# Fitting a nanobody to a DUF4240 domain

How does a binder grip a surface where greasy side chains lie among charged ones? This site, on a DUF4240 domain-containing protein from Gemmataceae, posed that problem. Its helices and loops set proline, valine, leucine and isoleucine beside several acidic residues, and a carboxylate is costly to pull out of water without a polar partner.

Target sequence: MVNDDDVRVEFDPEREIPEWFWDRIDQGGHDPVRFLEVARQMDRTALAELIRLFDELANLFVHPPFRPPFPTLDAYLEDTGYWVLSQGKDFFHRVWQDPASFWDLKRRDVSVTLAEQSFQGIPDSVWAERFPDEDVPGHRQA

Starting nanobody (VHH): QVQLVESGGGLVQAGGSLRLSCAASGSISNAYLMGWYRQAPGKQRELVAAIVKGVYLYYADSVKGRFTLSRDNAKNTVYLQMNSLKPEDTAVYYCNVFGRRAYWGQGTQVTVSS

This is the structural model for those sequences.
């Protein structure tokens, strides 16, 4: 059962985002080097799950209700999604509850969503280091 | 699409210094991670030093205080200044850039004699 209303009901972040994901984000402490160290300590299965889930959650920003009402690139929205998720559970919840206010804030303040404040790509780099002959989980080649 | 050219390796006595260079053929400003790995014979590859998300520095505990990572954005070049070298630093050193894809240099040998 997939329609606009059913999709919104199906994607309840409180129920669908497992607490272990937020625990990993919190261990990063808004510090990409610390998050790198967190990722380097994870076993293969846990790291693969983190990579897949992080990418899947960032992709929520490409679609309603997150997607802004103005034309923009999917890649920009995914980058923004990684940034929002990297700020933690409470911040993600505020954006989820009112995406329009977040997009208005971002348009008014160039310091919002700075790439260096995002954990994007860090688990992927650890995967590529450890398993150089394997594709990064969940990603399609660009 | 990005080629990495390493230089600066060689033979040096313990206590000596070397400076490794890694020149990139294209922009590396958006890389998630860039830096240096090393691999000694019979050992696993080890991350030595990296620039994380373009601004944060990581150093392995074994090299903290002895190695310094730096970047020249105008030349798209990353440097590793290695001071107080020890025989256990002997390895092939590889430059690496992770962005949308991973790029590796061919490696440069560093040999530290006692």
């Amino acid at each position: 059962m997939v329609n606009d209303d059913d999709v919104r009901v199906e994607f309840d972040p409180e129920r669908e985002i497992p607490e272990w994901f937020w625990d990993r984000i919190d261990q990063g402490g808004h510090d990409p080097v610390r998050f790198l160290e967190v990722a380097r300590q994870m076993d293969r299965t846990a790291l693969a799950e983190l990579i897949r889930l992080f990418d899947e959650l960032a992709n929520l920003f490409v679609h309603p209700p997150f997607r802004p009402p103005f034309p923009t690139l999917d890649a920009y929205l995914e980058d923004t999604g990684y940034w929002v998720l990297s700020q933690g559970k409470d911040f993600f919840h505020r954006v989820w509850q009112d995406p329009a206010s977040f997009w208005d804030l971002k348009r008014r303040d160039v310091s919002v969503t700075l790439a260096e404040q995002s954990f994007q790509g860090i688990p992927d780099s650890v995967w590529a280091e450890r398993f150089p002959d394997e594709d990064v989980p969940g990603h399609r080649q660009a | 699409q990005v080629q990495l050219v390493e230089s600066g390796g060689g033979l040096v006595q313990a206590g000596g210094s070397l400076r490794l260079s890694c020149a990139a053929s294209g922009s590396i400003s958006n890389a998630y991670l860039m830096g240096w790995y090393r691999q000694a014979p019979g050992k696993q590859r080890e991350l030595v030093a990296a620039i994380v998300k373009g601004v944060y520095l990581y150093y392995a505990d074994s090299v903290k205080g002895r190695f310094t990572l730096s970047r020249d954005n105008a030349k798209n070049t990353v440097y590793l200044q290695m001071n107080s070298l020890k025989p256990e630093d002997t390895a092939v050193y590889y430059c690496n850039v992770f962005g949308r894809r991973a790029y590796w240099g061919q490696g440069t040998q560093v040999t530290v004699s006692s």

All structures and binding changes described here were predicted by computer, not measured. Residues are numbered sequentially along each chain, not by an antibody scheme. Each candidate carried one swap in the binder and was compared with the template, meaning the best design up to that point.

## 1. Leu57→Gln

Leu57, in the binder's CDR2 loop, only grazed the target's Val33. Replacing it with glutamine was expected to leave binding about the same, and the template stayed as it was.

Gln57 brushed Val33 just as lightly. Trading a hydrocarbon for an amide probably mattered little because the side chain lay at the margin of the interface.

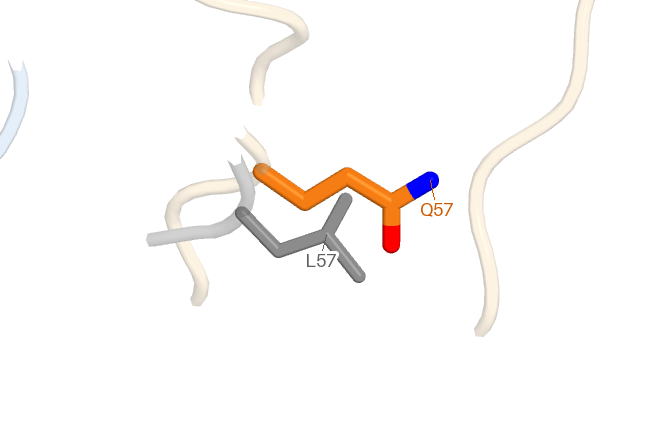
Leu57→Gln, with no target residue near enough to draw; in the close-ups, the old side chain is gray, the new one orange and target residues blue. Each close-up shows one of several predicted models, with close polar atoms joined by dashes; the text follows the consensus of the predictions, so the two can differ.

## 2. Phe98→Leu

In CDR3, the ring of Phe98 rested on the target's Ser125 and Ala128. Leucine here was expected to hurt binding badly, so phenylalanine was kept.

The candidate could not be placed on the target with confidence, leaving no contacts to interpret. Small helix residues such as serine and alanine offer a shallow surface, which leucine may have covered less well than a flat ring.

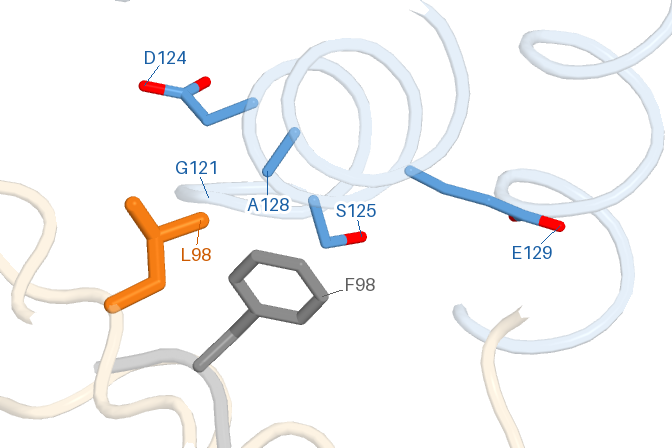
Phe98→Leu, shown with target residues Gly121, Asp124, Ser125, Ala128 and Glu129.

## 3. Tyr32→Lys

Tyr32, in CDR1, lay against Gln120 and Gly121 of a target loop. The swap to lysine was expected to hurt severely and was dropped.

No reliable bound arrangement emerged. One possible reason is that lysine brought a charge to a spot where neither of those target residues could neutralize it.

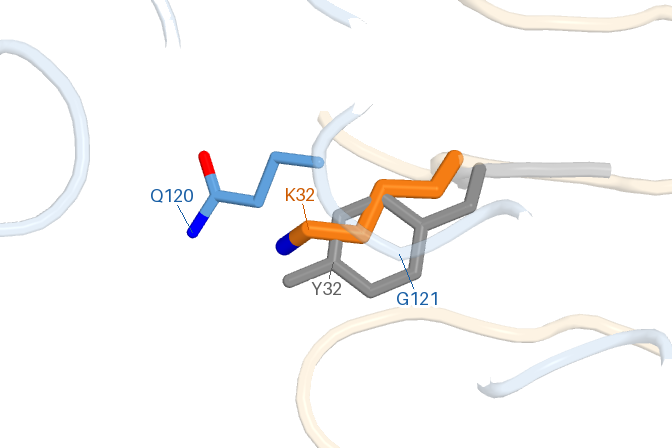
Tyr32→Lys beside the target's Gln120 and Gly121.

## 4. Phe98→Tyr

This candidate added a hydroxyl to the CDR3 ring that sat on the target's Ser125 and Ala128. The change was expected to help, and the candidate became the template.

Tyr98 kept those contacts and also reached the target's Asp124, while the binder's framework residue Trp104 came to rest against the target's Glu129. A ring with a polar tip plausibly suited a shallow patch with an acidic edge, although no hydrogen bond from the hydroxyl was identified.

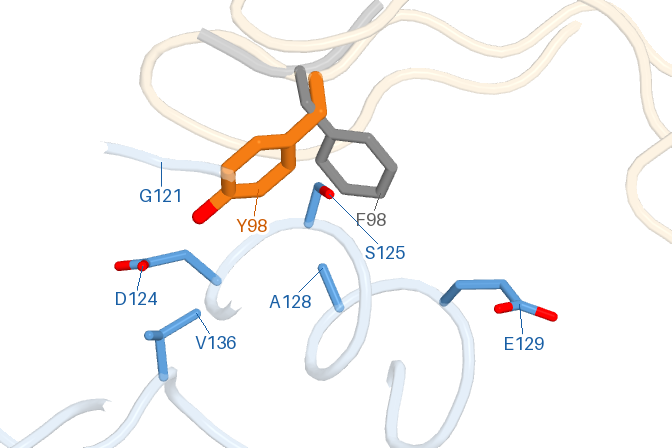
Phe98→Tyr among target residues that include Asp124, Ser125, Ala128 and Val136.

## 5. Tyr32→Val

In the new template, Tyr32 leaned on the target's Gln120 and Gly121 and made a hydrogen bond to Gln120. Valine was expected to help binding, and it was carried forward alongside Tyr98.

Val32 gave up Gln120, kept Gly121 and met the target's Ile122. Next door, the binder's Leu33 lost touch with the target's Ser125. A compact hydrophobic side chain against isoleucine may have been worth more than the lost hydrogen bond, since water competes for such bonds at a protein's surface.

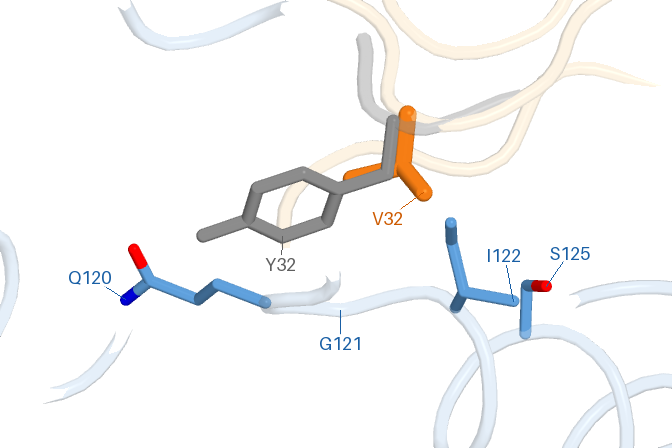
Tyr32→Val with the target's Gln120, Gly121, Ile122 and Ser125.

## 6. Tyr58→Lys

Tyr58, in CDR2, spanned Val33 and Glu37 on a target helix. Lysine in its place was expected to do serious harm to binding, and the template kept its tyrosine.

The prediction gave no trustworthy pose. A positive charge near Glu37 might look attractive on paper, but a thin, flexible chain was probably a poor substitute for a ring covering Val33.

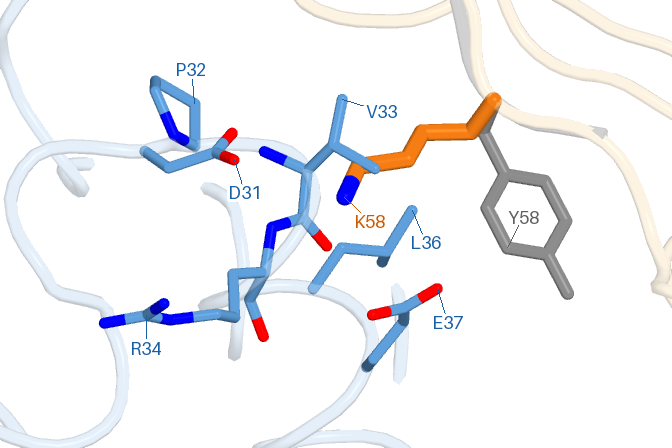
Tyr58→Lys, laid onto the earlier design's pose, near target residues including Val33, Leu36 and Glu37.

## 7. Tyr98→Leu

Tyr98 covered the target's Asp124, Ser125 and Ala128. As in the earlier background, leucine was expected to hurt greatly, and it was set aside.

This time the contacts could be read. Leu98 touched Ser125 and Glu129 but neither Asp124 nor Ala128. The binder's Val32 gained contact with Ser125, its Gly99 formed a backbone hydrogen bond to that serine, and its Ala102 met Ala128. Farther off, binder Leu33 left target Leu36, and binder Tyr58 left target Glu37. The interface appeared to have shifted, with the new contacts failing to repay the losses.

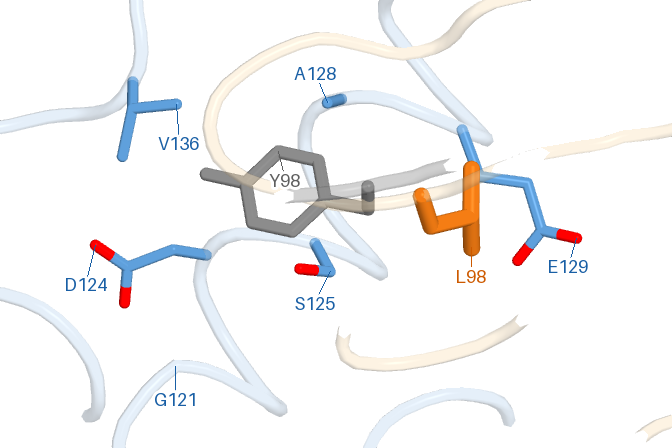
Tyr98→Leu, drawn with target residues including Asp124, Ser125, Ala128 and Glu129.

## 8. Tyr56→His

Tyr56, in CDR2, pressed against the target's Pro32 and Glu116 and hydrogen-bonded to the Glu116 backbone. The swap to histidine was expected to help, so it joined Val32 and Tyr98 in the template.

His56 retained Pro32 and the backbone hydrogen bond but no longer packed against Glu116. The smaller ring may have preserved the useful interactions while crowding the glutamate less, though the contacts alone did not establish this.

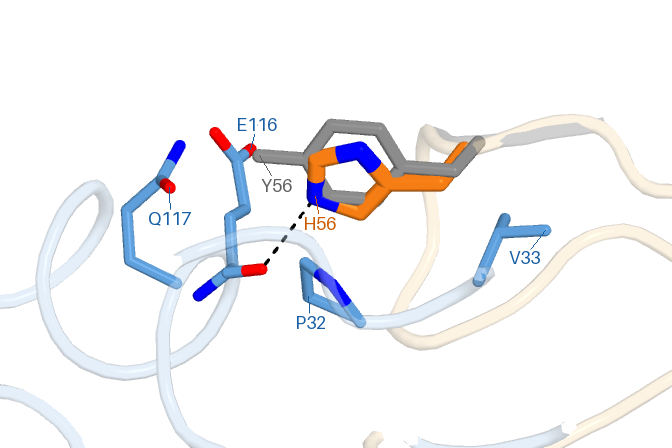
Tyr56→His next to the target's Pro32, Val33, Glu116 and Gln117.

## 9. Tyr98→Ile

Isoleucine was next tried in place of the tyrosine lying over the target's Asp124, Ser125 and Ala128. It was expected to make little difference to binding, and Tyr98 remained.

Ile98 touched Ser125 and Glu129, just as leucine had, so its own contacts did not explain why it fared differently. Elsewhere, the binder's Arg100 formed a salt bridge with Asp124, and its Val32 and Leu33 reached Ser125. In CDR2, Val52 lost the target's Ile122, and Lys53 lost the target's Pro32 and Ser118. The salt bridge may have offset the losses, but the template had also gained His56 since the leucine candidate. Either way, the predictions did not strictly require a ring here.

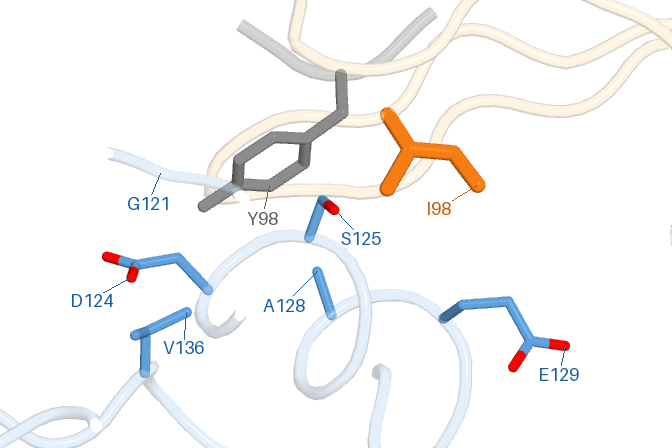
Tyr98→Ile in the neighborhood of target residues Asp124, Ser125, Ala128 and Glu129.

## 10. Tyr58→Met

Here methionine replaced the CDR2 tyrosine that bridged the target's Val33 and Glu37. This was expected to hurt, and the swap was not kept.

Met58 held on to Val33 and touched the target's Leu36 instead of Glu37. The binder's framework Tyr37 also gained a hydrogen bond to the target's Glu129. Taken with the lysine result, this suggested that a rigid ring with a polar tip fitted the partly greasy, partly acidic helix face better than a flexible chain.

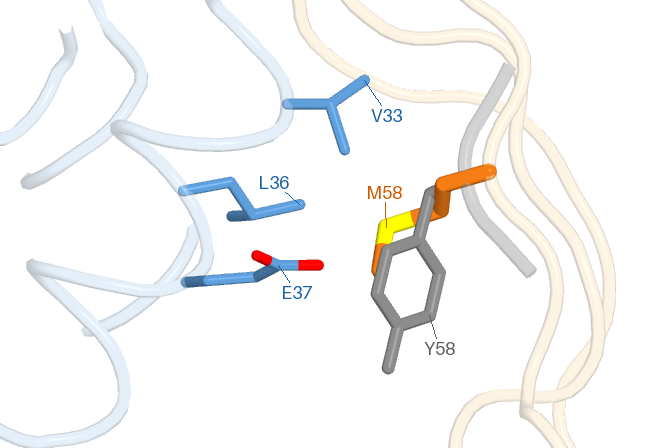
Tyr58→Met against the target's Val33, Leu36 and Glu37.

## 11. Lys53→Leu

Lys53, in CDR2, nestled among the target's Pro32, Glu116, Ser118 and Ile122 and hydrogen-bonded to the backbone of Gln120. With leucine, binding was expected to be hurt severely, so lysine stayed.

No dependable complex was predicted. Lysine offers a long hydrocarbon stem and a charged, hydrogen-donating tip. Leucine could imitate only part of the stem, which probably left the backbone oxygen of Gln120 without its partner.

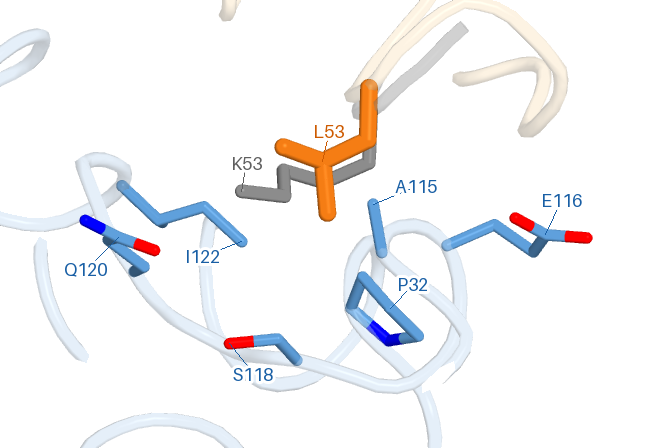
Lys53→Leu surrounded by target residues including Pro32, Glu116, Ser118, Gln120 and Ile122.

## 12. Leu57→Val

Leu57 still made only glancing contact with the target's Val33. Shortening it to valine was expected neither to help nor to hurt appreciably, and the template was unchanged.

Val57 skimmed the same residue. Like the glutamine candidate, it suggested that this side chain contributed little to the interface.

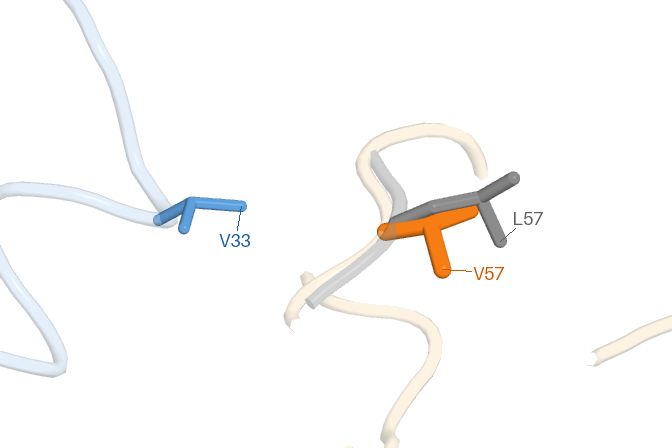
Leu57→Val near the target's Val33.

## 13. Tyr98→Trp

This swap enlarged the ring that lay across the target's Asp124, Ser125 and Ala128. Tryptophan was expected to hurt binding and was passed over.

Trp98 kept all those neighbors and extended to the target's Val136, while binder Tyr37 gained a hydrogen bond to target Glu129. The contacts therefore did not explain the decline. The bulkier ring may have fitted awkwardly; touching more of the target did not guarantee a better prediction.

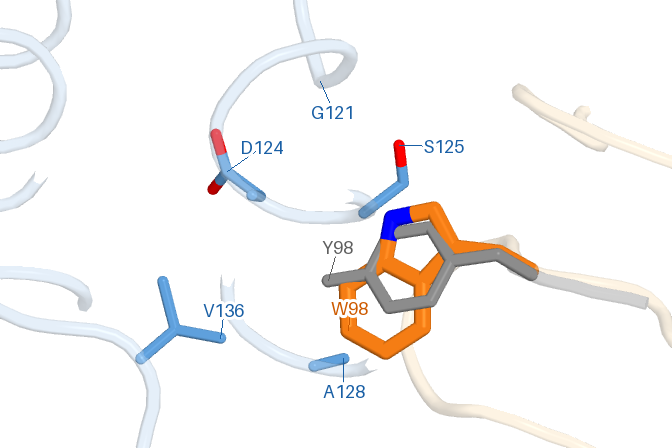
Tyr98→Trp with the target's Gly121, Asp124, Ser125, Ala128 and Val136.

## 14. Val32→Phe

Val32 sat against the target's Gly121 and Ile122. Putting phenylalanine there was expected to hurt, so valine was retained.

Phe32 returned to Gln120 and Gly121, where tyrosine had lain, and lost Ile122. Both rings thus missed the isoleucine that valine reached, which suggested that a compact shape mattered here as well as hydrophobicity.

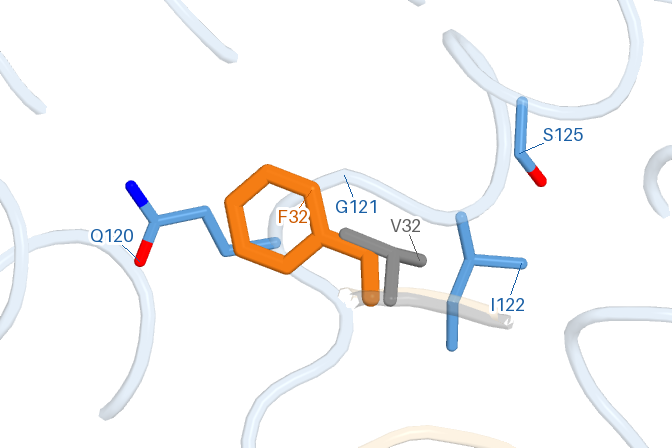
Val32→Phe alongside target residues Gln120, Gly121, Ile122 and Ser125.

## 15. Lys53→His

Histidine replaced the lysine that touched the target's Pro32, Glu116, Ser118 and Ile122 and bonded to the Gln120 backbone. The swap was expected to hurt binding, and the template kept Lys53.

His53 hydrogen-bonded to the backbones of Ser118 and Gln120 and rested on the target's Ala115 and Ile122, but lost Pro32 and Glu116. Its hydrogen bonding may explain why it suffered less than leucine. Being shorter and usually neutral, it probably could not match lysine's reach or its attraction to the nearby glutamate.

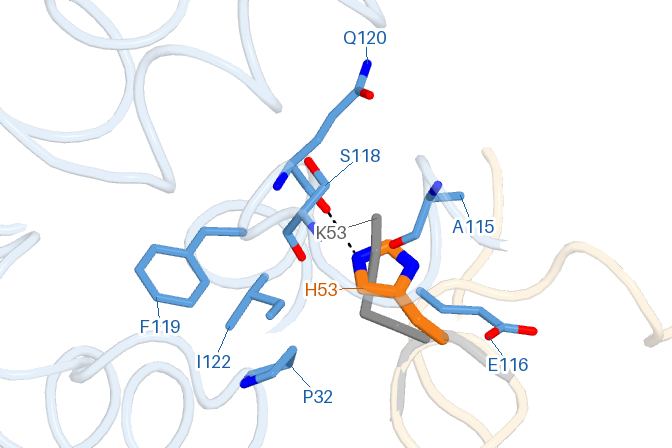
Lys53→His among target residues including Pro32, Ala115, Glu116, Ser118, Gln120 and Ile122.

## The resulting design

The best design carried Tyr32→Val + Tyr56→His + Phe98→Tyr. It was expected to bind far better than the starting nanobody, and its interface was predicted with confidence.

Final sequence: QVQLVESGGGLVQAGGSLRLSCAASGSISNAVLMGWYRQAPGKQRELVAAIVKGVHLYYADSVKGRFTLSRDNAKNTVYLQMNSLKPEDTAVYYCNVYGRRAYWGQGTQVTVSS

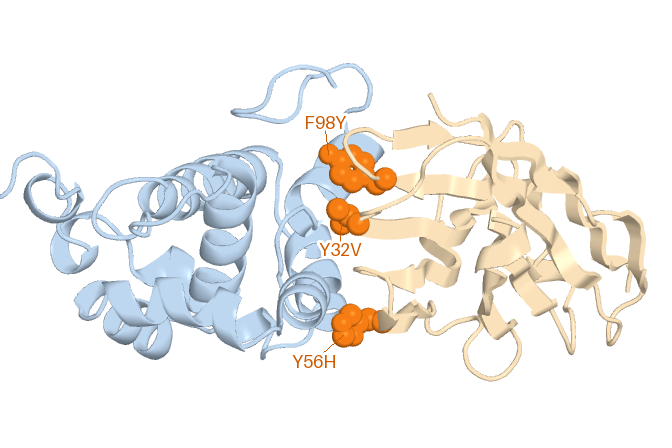
The whole final complex, with the target pale blue, the binder pale orange and side chains that differ from the start as orange spheres.

## What this target wants from a binder

In CDR2, the predictions favored a long, positively charged hydrogen-bond donor at position 53, with lysine reaching the target's Gln120 backbone. They favored histidine over tyrosine at 56, against the target's Pro32 and Glu116 backbone, and tyrosine at 58, across its Val33 and Glu37. Position 57 tolerated both alternatives tried.

In CDR1, the preference at 32 was for a small hydrophobic side chain that met the target's Ile122. In CDR3, tyrosine at 98 suited the shallow patch of Asp124, Ser125 and Ala128, although isoleucine did about as well with rearranged contacts.

The modelled interface also used residues that were never varied. The binder's Leu33, Val52 and Val55 supplied further packing, its Leu47 met the target's Arg40, and its Tyr37, Arg45 and Trp104 gathered around the target's Glu129, with Arg45 forming a salt bridge.

The predictions argued against lysine or large rings at 32, leucine or histidine at 53, flexible chains at 58, and leucine or tryptophan at 98. Overall, they favored side chains matched to each patch in shape and polarity over simply adding bulk or contacts.